# Fitting a helical minibinder to a Rap1a immunity protein

How does a binder grip a surface that offers few side chains to hold? This site, on a Rap1a immunity protein domain-containing protein from Yersiniaceae, includes a glycine-rich helix where exposed backbone lies among nonpolar, hydroxyl and acidic groups. All structures and effects on binding described here come from computation, not experiment.

Target sequence: MIKQVSFLAALLFSSMANAGFYSGSGLLAESGGYVKNKSGEATVAEALNGGMFMGYVAGVFDTYSMQGNRNICPAAGMSIGVAADAVMQYLNEHPEQLHYSAPSVIMLALSAAYPCVRH

Starting binder, 90 residues: SKEEEIRSLLREMRRLAARAIASEDPEEVVRLAQEAEKLLIKVAEVAKKAFESGLDPVKTRFYLGVAEGYYQFTRQGAIERLAEALARAS

Computed backbone of the complex, before any changes:
């Protein structure tokens, strides 16, 4: 019962075959759906990938923020959309890091976009 | 509503992540990651019902993404805690 429902839900809601560590590569692929979703050109699968991308960035950032880490210092009013844009830009600019885990590359992206004040 | 149920489950997953971050016991962090996996399955189940009841499919996937982010971050932390424990034992 629960396994059948979870299997169907996973089947209906997953459009990516990459099930590994959910690496930077997989994250980049989903970010394409986010871009197309914003432009109104997304297929259904791309729109769903865009939603997943935004949610994943939000969940990872929230978890990282709970650690009290000082490496990410967002400006007041940083939104999930702004964070997602920063992650997407970073992934496109750093193809050499796509083999990193998705949580790690998200933290690197946000640290680069929102560095803490240097002295 | 089904959407409120999803948000409640996400708050619980957030709480598990917070406990995992505070813990120095790798066995506890593994247990918390296993609990987070069970909640992820529940989120998927409730999200399917919410979608069937008319929740926007992109928003449905957003909630699933948030749950996955909480889970994968917690899981990665458990792996890192275990690696640290092995290093200290050597």
């Amino acid at each position: 019962m629960i396994k059948q429902v979870s299997f169907l839900a996973a089947l209906l809601f997953s459009s990516m075959a990459n099930a590994g560590f959910y690496s930077g590569s997989g994250l980049l692929a989903e970010s394409g759906g986010y871009v197309k979703n914003k432009s109104g050109e997304a297929t259904v699968a791309e729109a769903l990938n865009g939603g997943m991308f935004m949610g994943y960035v939000a969940g990872v950032f929230d978890t990282y923020s709970m650690q009290g880490n000082r490496n990410i210092c967002p400006a007041a009013g940083m939104s999930i959309g702004v964070a997602a844009d920063a992650v997407m830009q970073y992934l496109n600019e750093h193809p050499e890091q796509l083999h990193y885990s998705a949580p790690s590359v998200i933290m690197l992206a946000l640290s680069a976009a929102y560095p803490c004040v240097r002295h | 509503s089904k959407e409120e149920e999803i948000r409640s489950l996400l708050r619980e997953m957030r709480r598990l992540a917070a406990r995992a971050i505070a813990s120095e016991d790798p066995e506890e962090v593994v247990r918390l990651a296993q609990e987070a996996e069970k909640l992820l399955i529940k989120v998927a189940e409730v999200a399917k019902k919410a979608f069937e009841s008319g929740l926007d499919p992109v928003k449905t996937r957003f909630y699933l993404g948030v749950a996955e982010g909480y889970y994968q971050f917690t899981r990665q932390g458990a792996i890192e805690r275990l690696a640290e424990a092995l290093a200290r034992a050597s």

The binder's third helix lies along the target from Ala47 to Gln67, and its first helix reaches target Asp62, Thr63, Met66 and Gln67. Each trial edits the incumbent, the best binder so far.

## Gly69Val

What happens when valine replaces the third helix's Gly69, which only grazes target Tyr56, Gly59 and Val60?

The design ranks far better and becomes the incumbent. Val69 nestles against those same residues, probably filling a nonpolar hollow that glycine leaves empty. The binder also shifts, bringing its Phe62 onto target Ala58 and away from Ile80, so the benefit may not be purely local.

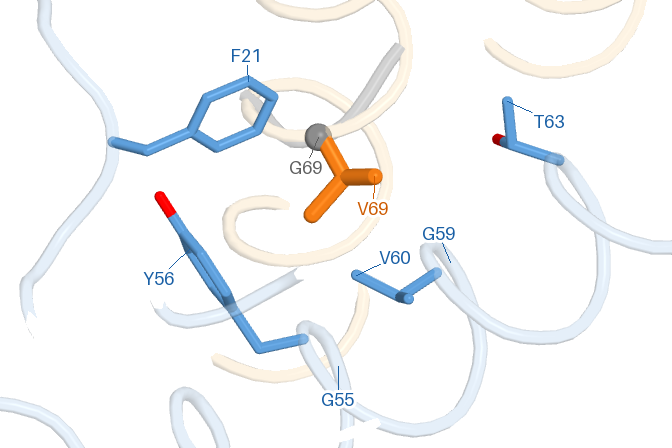
Gly69Val, with the old residue gray, the new orange, and target residues including Tyr56, Gly59 and Val60 blue. Only one of the repeated predictions is pictured each time, with dashes for its possible hydrogen bonds; the text counts only contacts that most of the models share.

## Arg61Gly

Binder Arg61 rests against target Leu48, Gly51 and Met52; how does glycine compare?

It ranks better, and the edit is kept. Gly61 forms a backbone-to-backbone hydrogen bond with target Met52, and binder Phe62 gains one with target Gly51. Removing a long, charged side chain plausibly lets the helices sit closer.

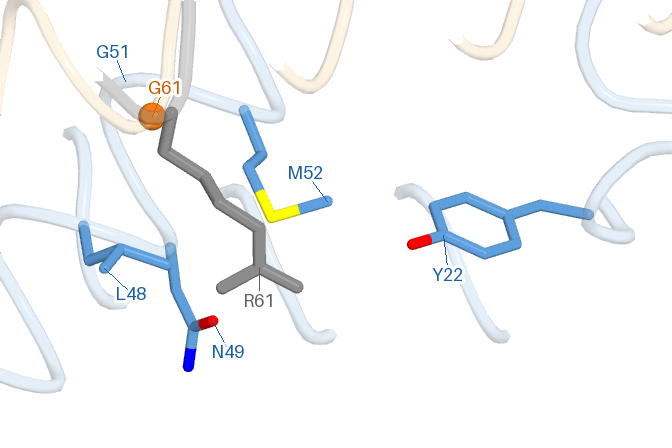
Arg61Gly beside target Leu48, Gly51 and Met52.

## Val69Ile/Gln72Ile

What if isoleucine replaces both Val69, against target Tyr56, Gly59 and Val60, and Gln72, against target Gly20 and Phe21?

The ranking hardly moves, so the incumbent stays. Ile69 keeps valine's partners, while Ile72 meets target Pro103. Either branched side chain seems to suit position 69, though the paired edits could mask each other.

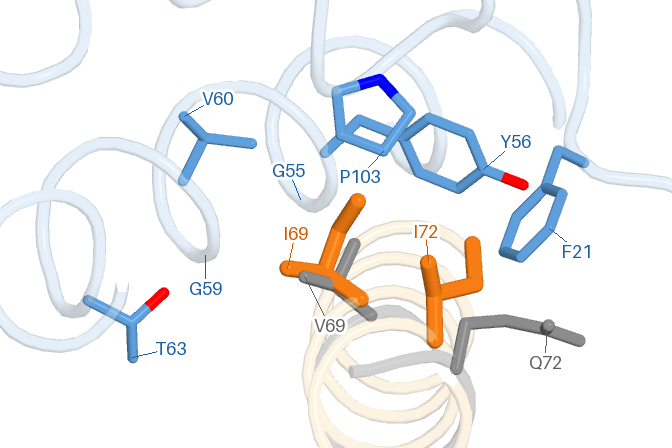
Val69Ile/Gln72Ile among target Phe21, Tyr56, Val60 and Pro103.

## Arg14Tyr/Val58His

First-helix Arg14 forms a salt bridge with target Asp62 and touches Met66, while third-helix Val58 meets target Ala47. How do tyrosine and histidine fare?

They rank about level with the incumbent and are not kept. Tyr14 lies against target Asp62, Thr63 and Met66, and His58 hydrogen-bonds to target Asn37 and the backbone of Ala47 and Gly51. These gains may be offset by losing the salt bridge and binder Gly61's backbone bond.

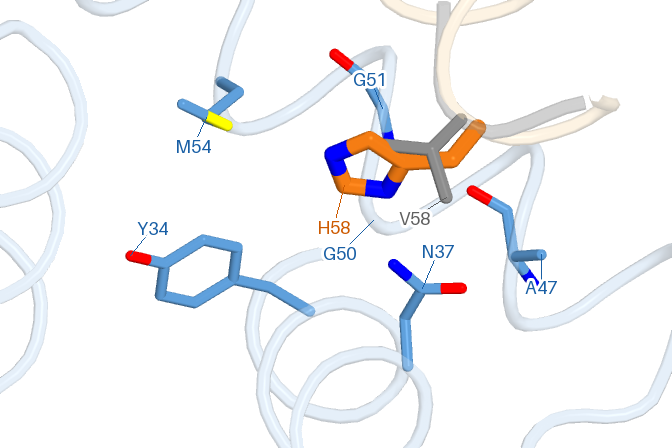
Val58His near target Asn37, Ala47 and Gly51.

## Ala17Asn/Gly65Ala

First-helix Ala17 has no steady target contact, and third-helix Gly65 only brushes target Met52, Gly55 and Tyr56. What comes of asparagine and alanine here?

The pair ranks better and is carried forward. Asn17 hydrogen-bonds to target Thr63 and touches Met66, while Ala65 settles against target Met52, Gly55 and Tyr56. The polar bond, the added methyl group or both could be responsible. Binder Gly61 loses its backbone bond, which suggests that bond is dispensable.

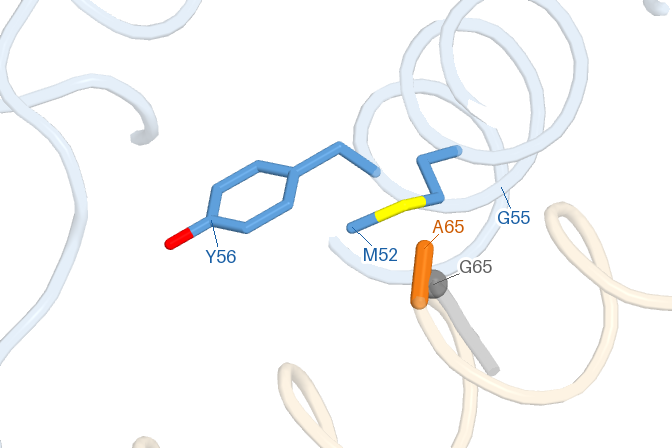
Gly65Ala facing target Met52, Gly55 and Tyr56.

## Phe62Val

Binder Phe62 covers target Gly51, Met54, Gly55 and Ala58; what does valine do in its place?

The rank is much the same, and phenylalanine stays. Val62 loses target Met54 and Ala58 but retains Gly55 and the backbone hydrogen bond to Gly51. The ring's extra reach apparently adds little.

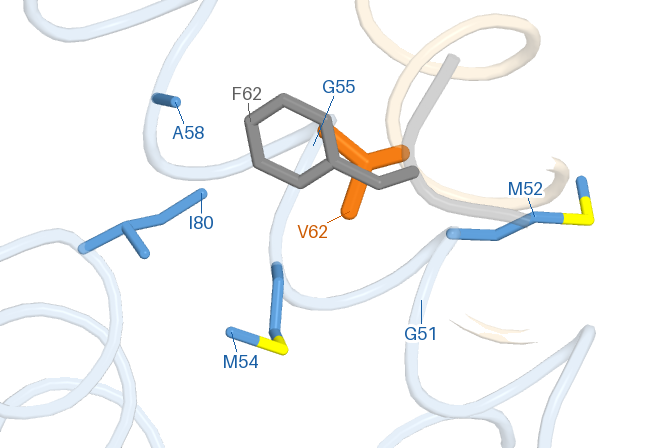
Phe62Val with target Gly51, Met54, Gly55 and Ala58.

## Glu37Asp

Does shortening second-helix Glu37, which touches target Ser15, to aspartate matter?

The variant ranks about the same and is set aside. Asp37 keeps the charge but has no steady target partner, suggesting that the serine contact carries little weight.

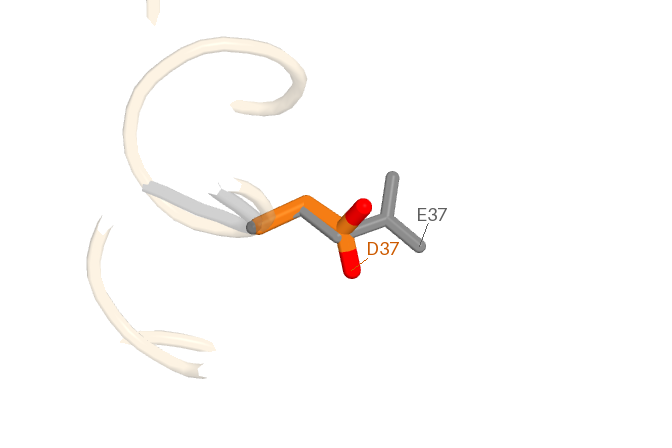
Glu37Asp, with no target residue close enough to draw.

## Gln34Lys

How does lysine compare with second-helix Gln34, which skims target Leu11?

There is no appreciable change in rank, and the incumbent stands. Lys34 makes no lasting contact, so its positive charge probably finds nothing on the target to pair with.

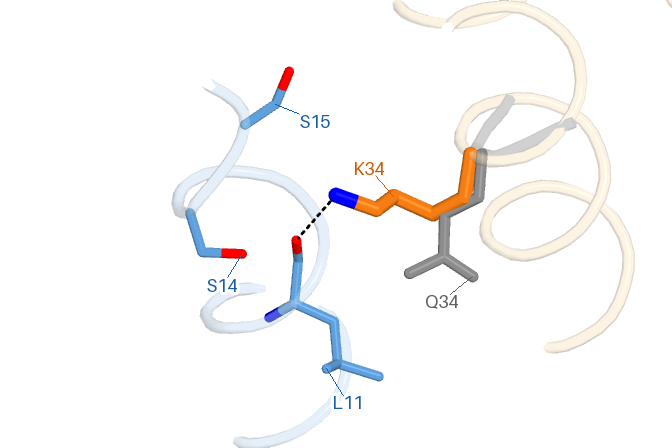
Gln34Lys near target Leu11, Ser14 and Ser15.

## Phe62Leu/Leu82Gly

Binder Phe62 lies along target Gly51 to Ala58, and Leu82, farther along the third helix, meets target Val5, Leu8 and Ala9. What if they become leucine and glycine?

The result is roughly a tie, and neither edit is kept. Leu62 still touches target Gly51 and bonds to its backbone, while Gly82 has no steady contact. This hints that the target's N-terminal helix contributes little to predicted binding.

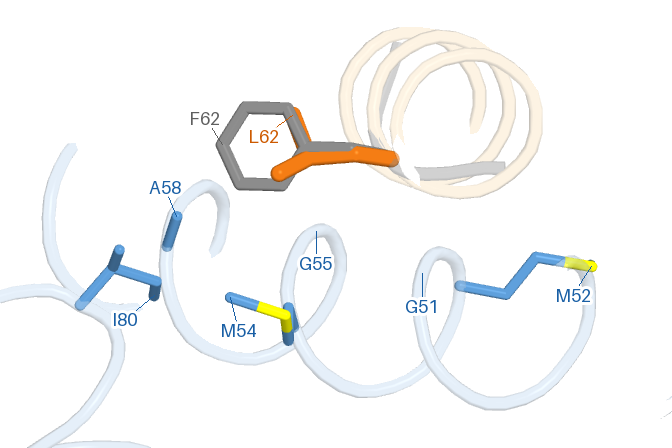
Phe62Leu beside target Gly51, Met54 and Gly55.

## Leu82Val

What about changing only Leu82, with its contacts to target Val5, Leu8 and Ala9, to valine?

The design ranks alongside the incumbent without replacing it. Val82 touches target Ala9 and Leu12, and binder Leu86 picks up target Val5. One set of nonpolar contacts seems to substitute for another.

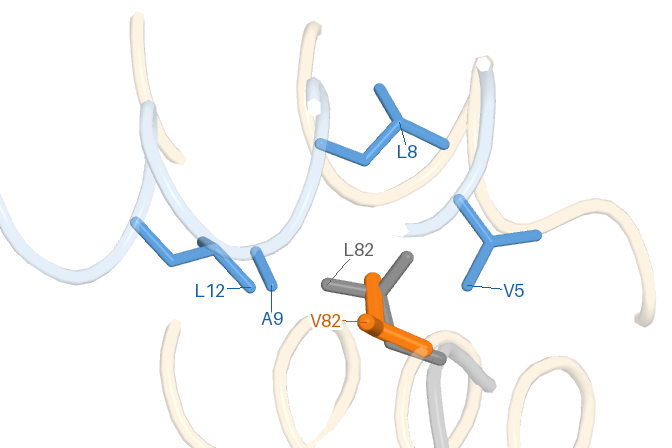
Leu82Val among target Val5, Leu8, Ala9 and Leu12.

## Leu86Ile

Near the binder's end, Leu86 only just reaches target Val5; how does isoleucine fare?

It ranks about equally and is not adopted. Ile86 has no steady target contact, and there was probably little to lose at so marginal a position.

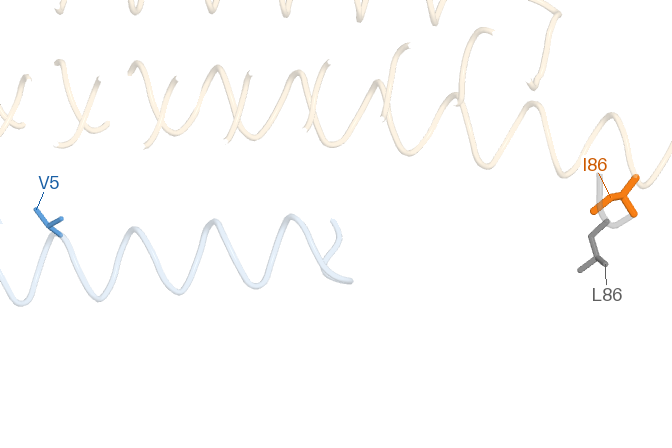
Leu86Ile near target Val5.

## Phe62His/Leu86Tyr

What follows when histidine replaces Phe62, over target Gly51, Met54, Gly55 and Ala58, and tyrosine replaces Leu86, at the fringe of target Val5?

The ranking holds steady, as does the incumbent. His62 touches target Gly51 and Gly55, while Tyr86 merely grazes target Val5. Every residue tried at binder position 62 keeps the backbone bond to target Gly51, which may explain the tolerance.

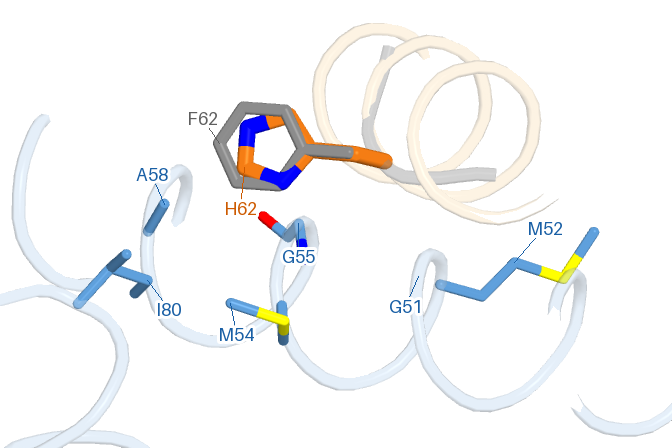
Phe62His with target Gly51, Gly55 and Ala58.

## Ile21Thr

First-helix Ile21 leans on target Met66 and Gln67; what does the smaller, polar threonine change?

Very little in rank, so isoleucine remains. Thr21 keeps target Gln67 but loses Met66, a nonpolar contact that appears not to be critical.

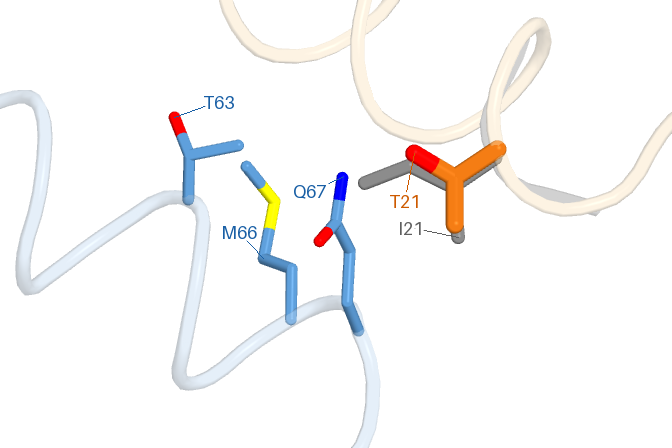
Ile21Thr beside target Thr63, Met66 and Gln67.

## Val30Leu

What happens if second-helix Val30, which sits against target Leu8, grows to leucine?

The variant ranks neither better nor worse and is dropped. Leu30 has no steady target contact, and binder Leu82 loses target Val5 and Ala9. These peripheral contacts again look expendable.

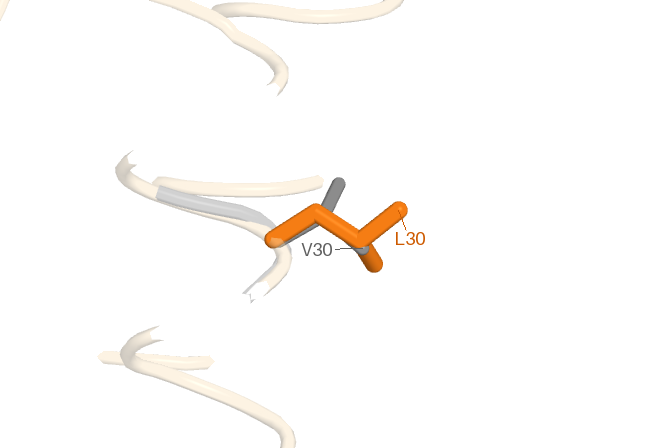
Val30Leu, with no target residue near enough to show.

## Ala65Leu

Binder Ala65 sits against target Met52, Gly55 and Tyr56; how does leucine compare there?

The two rank about alike, and alanine is retained. Leu65 keeps those partners and also reaches target Tyr22. There appears to be room for more bulk, but no clear reward for it.

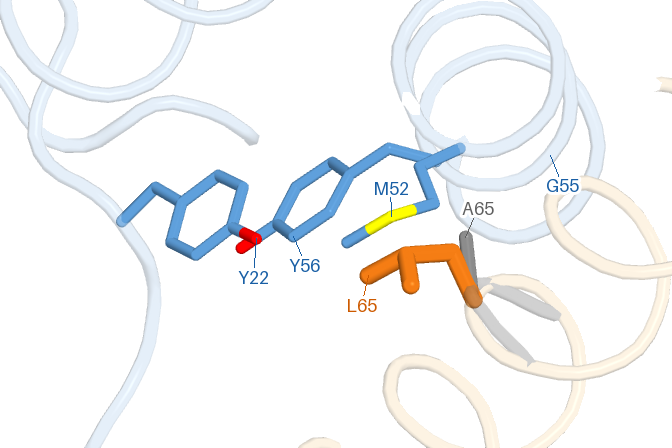
Ala65Leu among target Tyr22, Met52, Gly55 and Tyr56.

## Gln34Asn

What if binder Gln34, in glancing contact with target Leu11, is shortened to asparagine?

The rank is essentially unchanged, and the edit is left behind. Like lysine, asparagine finds no steady partner, consistent with a position outside the main interface.

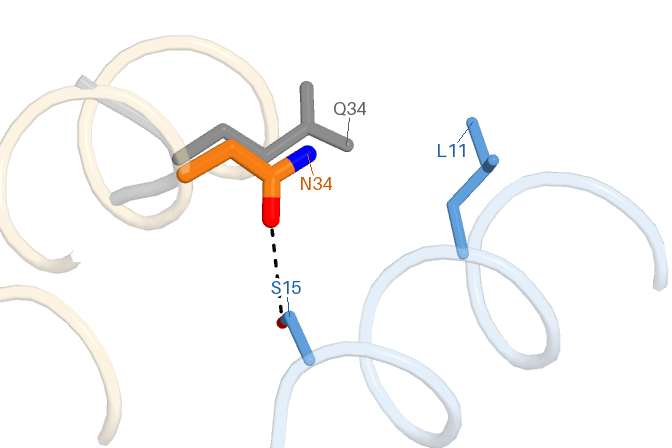
Gln34Asn near target Leu11 and Ser15.

## Ile79Val/Ala89Glu

Late in the third helix, Ile79 brushes target Leu12, and Ala89 meets target Met1 and Ile2. How do valine and glutamate perform?

Together they rank level with the incumbent, which stays. Both keep their predecessors' contacts, and binder Tyr71 gains a hydrogen bond to target Ser15. The contacts alone do not explain why that addition brings no benefit.

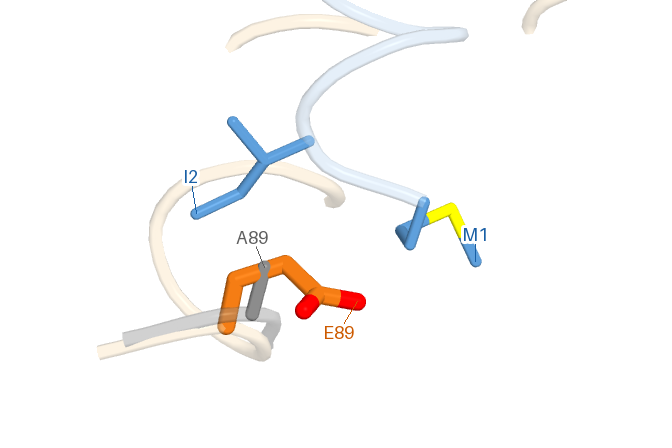
Ala89Glu beside target Met1 and Ile2.

## Val30Trp/Tyr70Lys

Binder Val30 touches target Leu8, and third-helix Tyr70 hydrogen-bonds to target Asp62. What do tryptophan and lysine bring?

The design ranks about the same and is not carried forward. Lys70 forms a salt bridge with target Asp62 and a hydrogen bond with Thr63, while Trp30 skims target Leu11. The binder shifts and sheds contacts with the target's N-terminal helix. The cost of stripping water from charged groups may cancel the new bonds, though neither edit is tested alone.

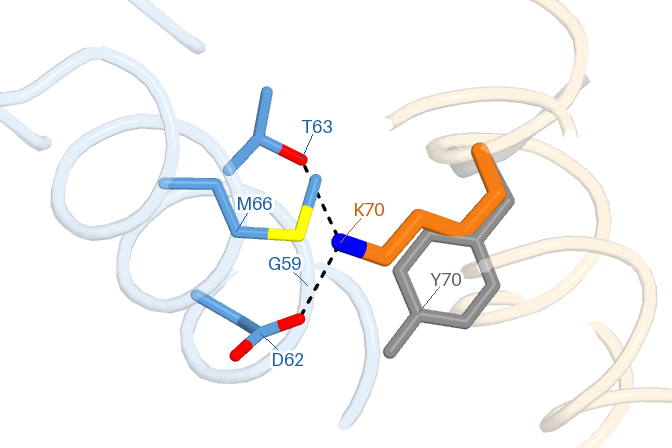
Tyr70Lys with target Gly59, Asp62, Thr63 and Met66.

## Ala17Asn/Arg61Gly/Gly65Ala/Gly69Val

Which design comes out best? The one combining these edits ranks far better than the start, and its interface is predicted with confidence.

Final sequence: SKEEEIRSLLREMRRLNARAIASEDPEEVVRLAQEAEKLLIKVAEVAKKAFESGLDPVKTGFYLAVAEVYYQFTRQGAIERLAEALARAS

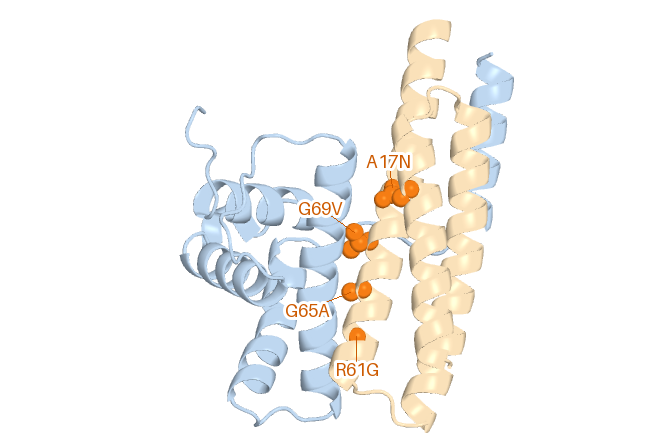
The final complex, with the target pale blue, the binder pale orange and side chains that differ from the start as orange spheres.

## What does this target want from a binder?

The predictions favor a close fit between the binder's third helix and the target's glycine-rich helix. The clearest preference is for a branched nonpolar side chain at binder position 69, against target Tyr56, Gly59 and Val60, followed by glycine over arginine at binder position 61. Binder Ala65, over target Gly55, and Asn17, bonded to target Thr63, are favored as a pair.

Around this core, binder position 62 supplies a backbone hydrogen bond and accepts varied side chains. Binder Phe73 covers target Phe21, Val60, Thr63, Tyr64 and Pro103, although no trial tests it. Binder Arg14 and Tyr70 offer polar partners to target Asp62, but each can be replaced in a paired edit with little change.

The predictions argue against leaving binder position 69 without a side chain or placing arginine at 61. They also give little reason to chase contacts with the target's N-terminal helix, which come and go while predicted binding stays about the same.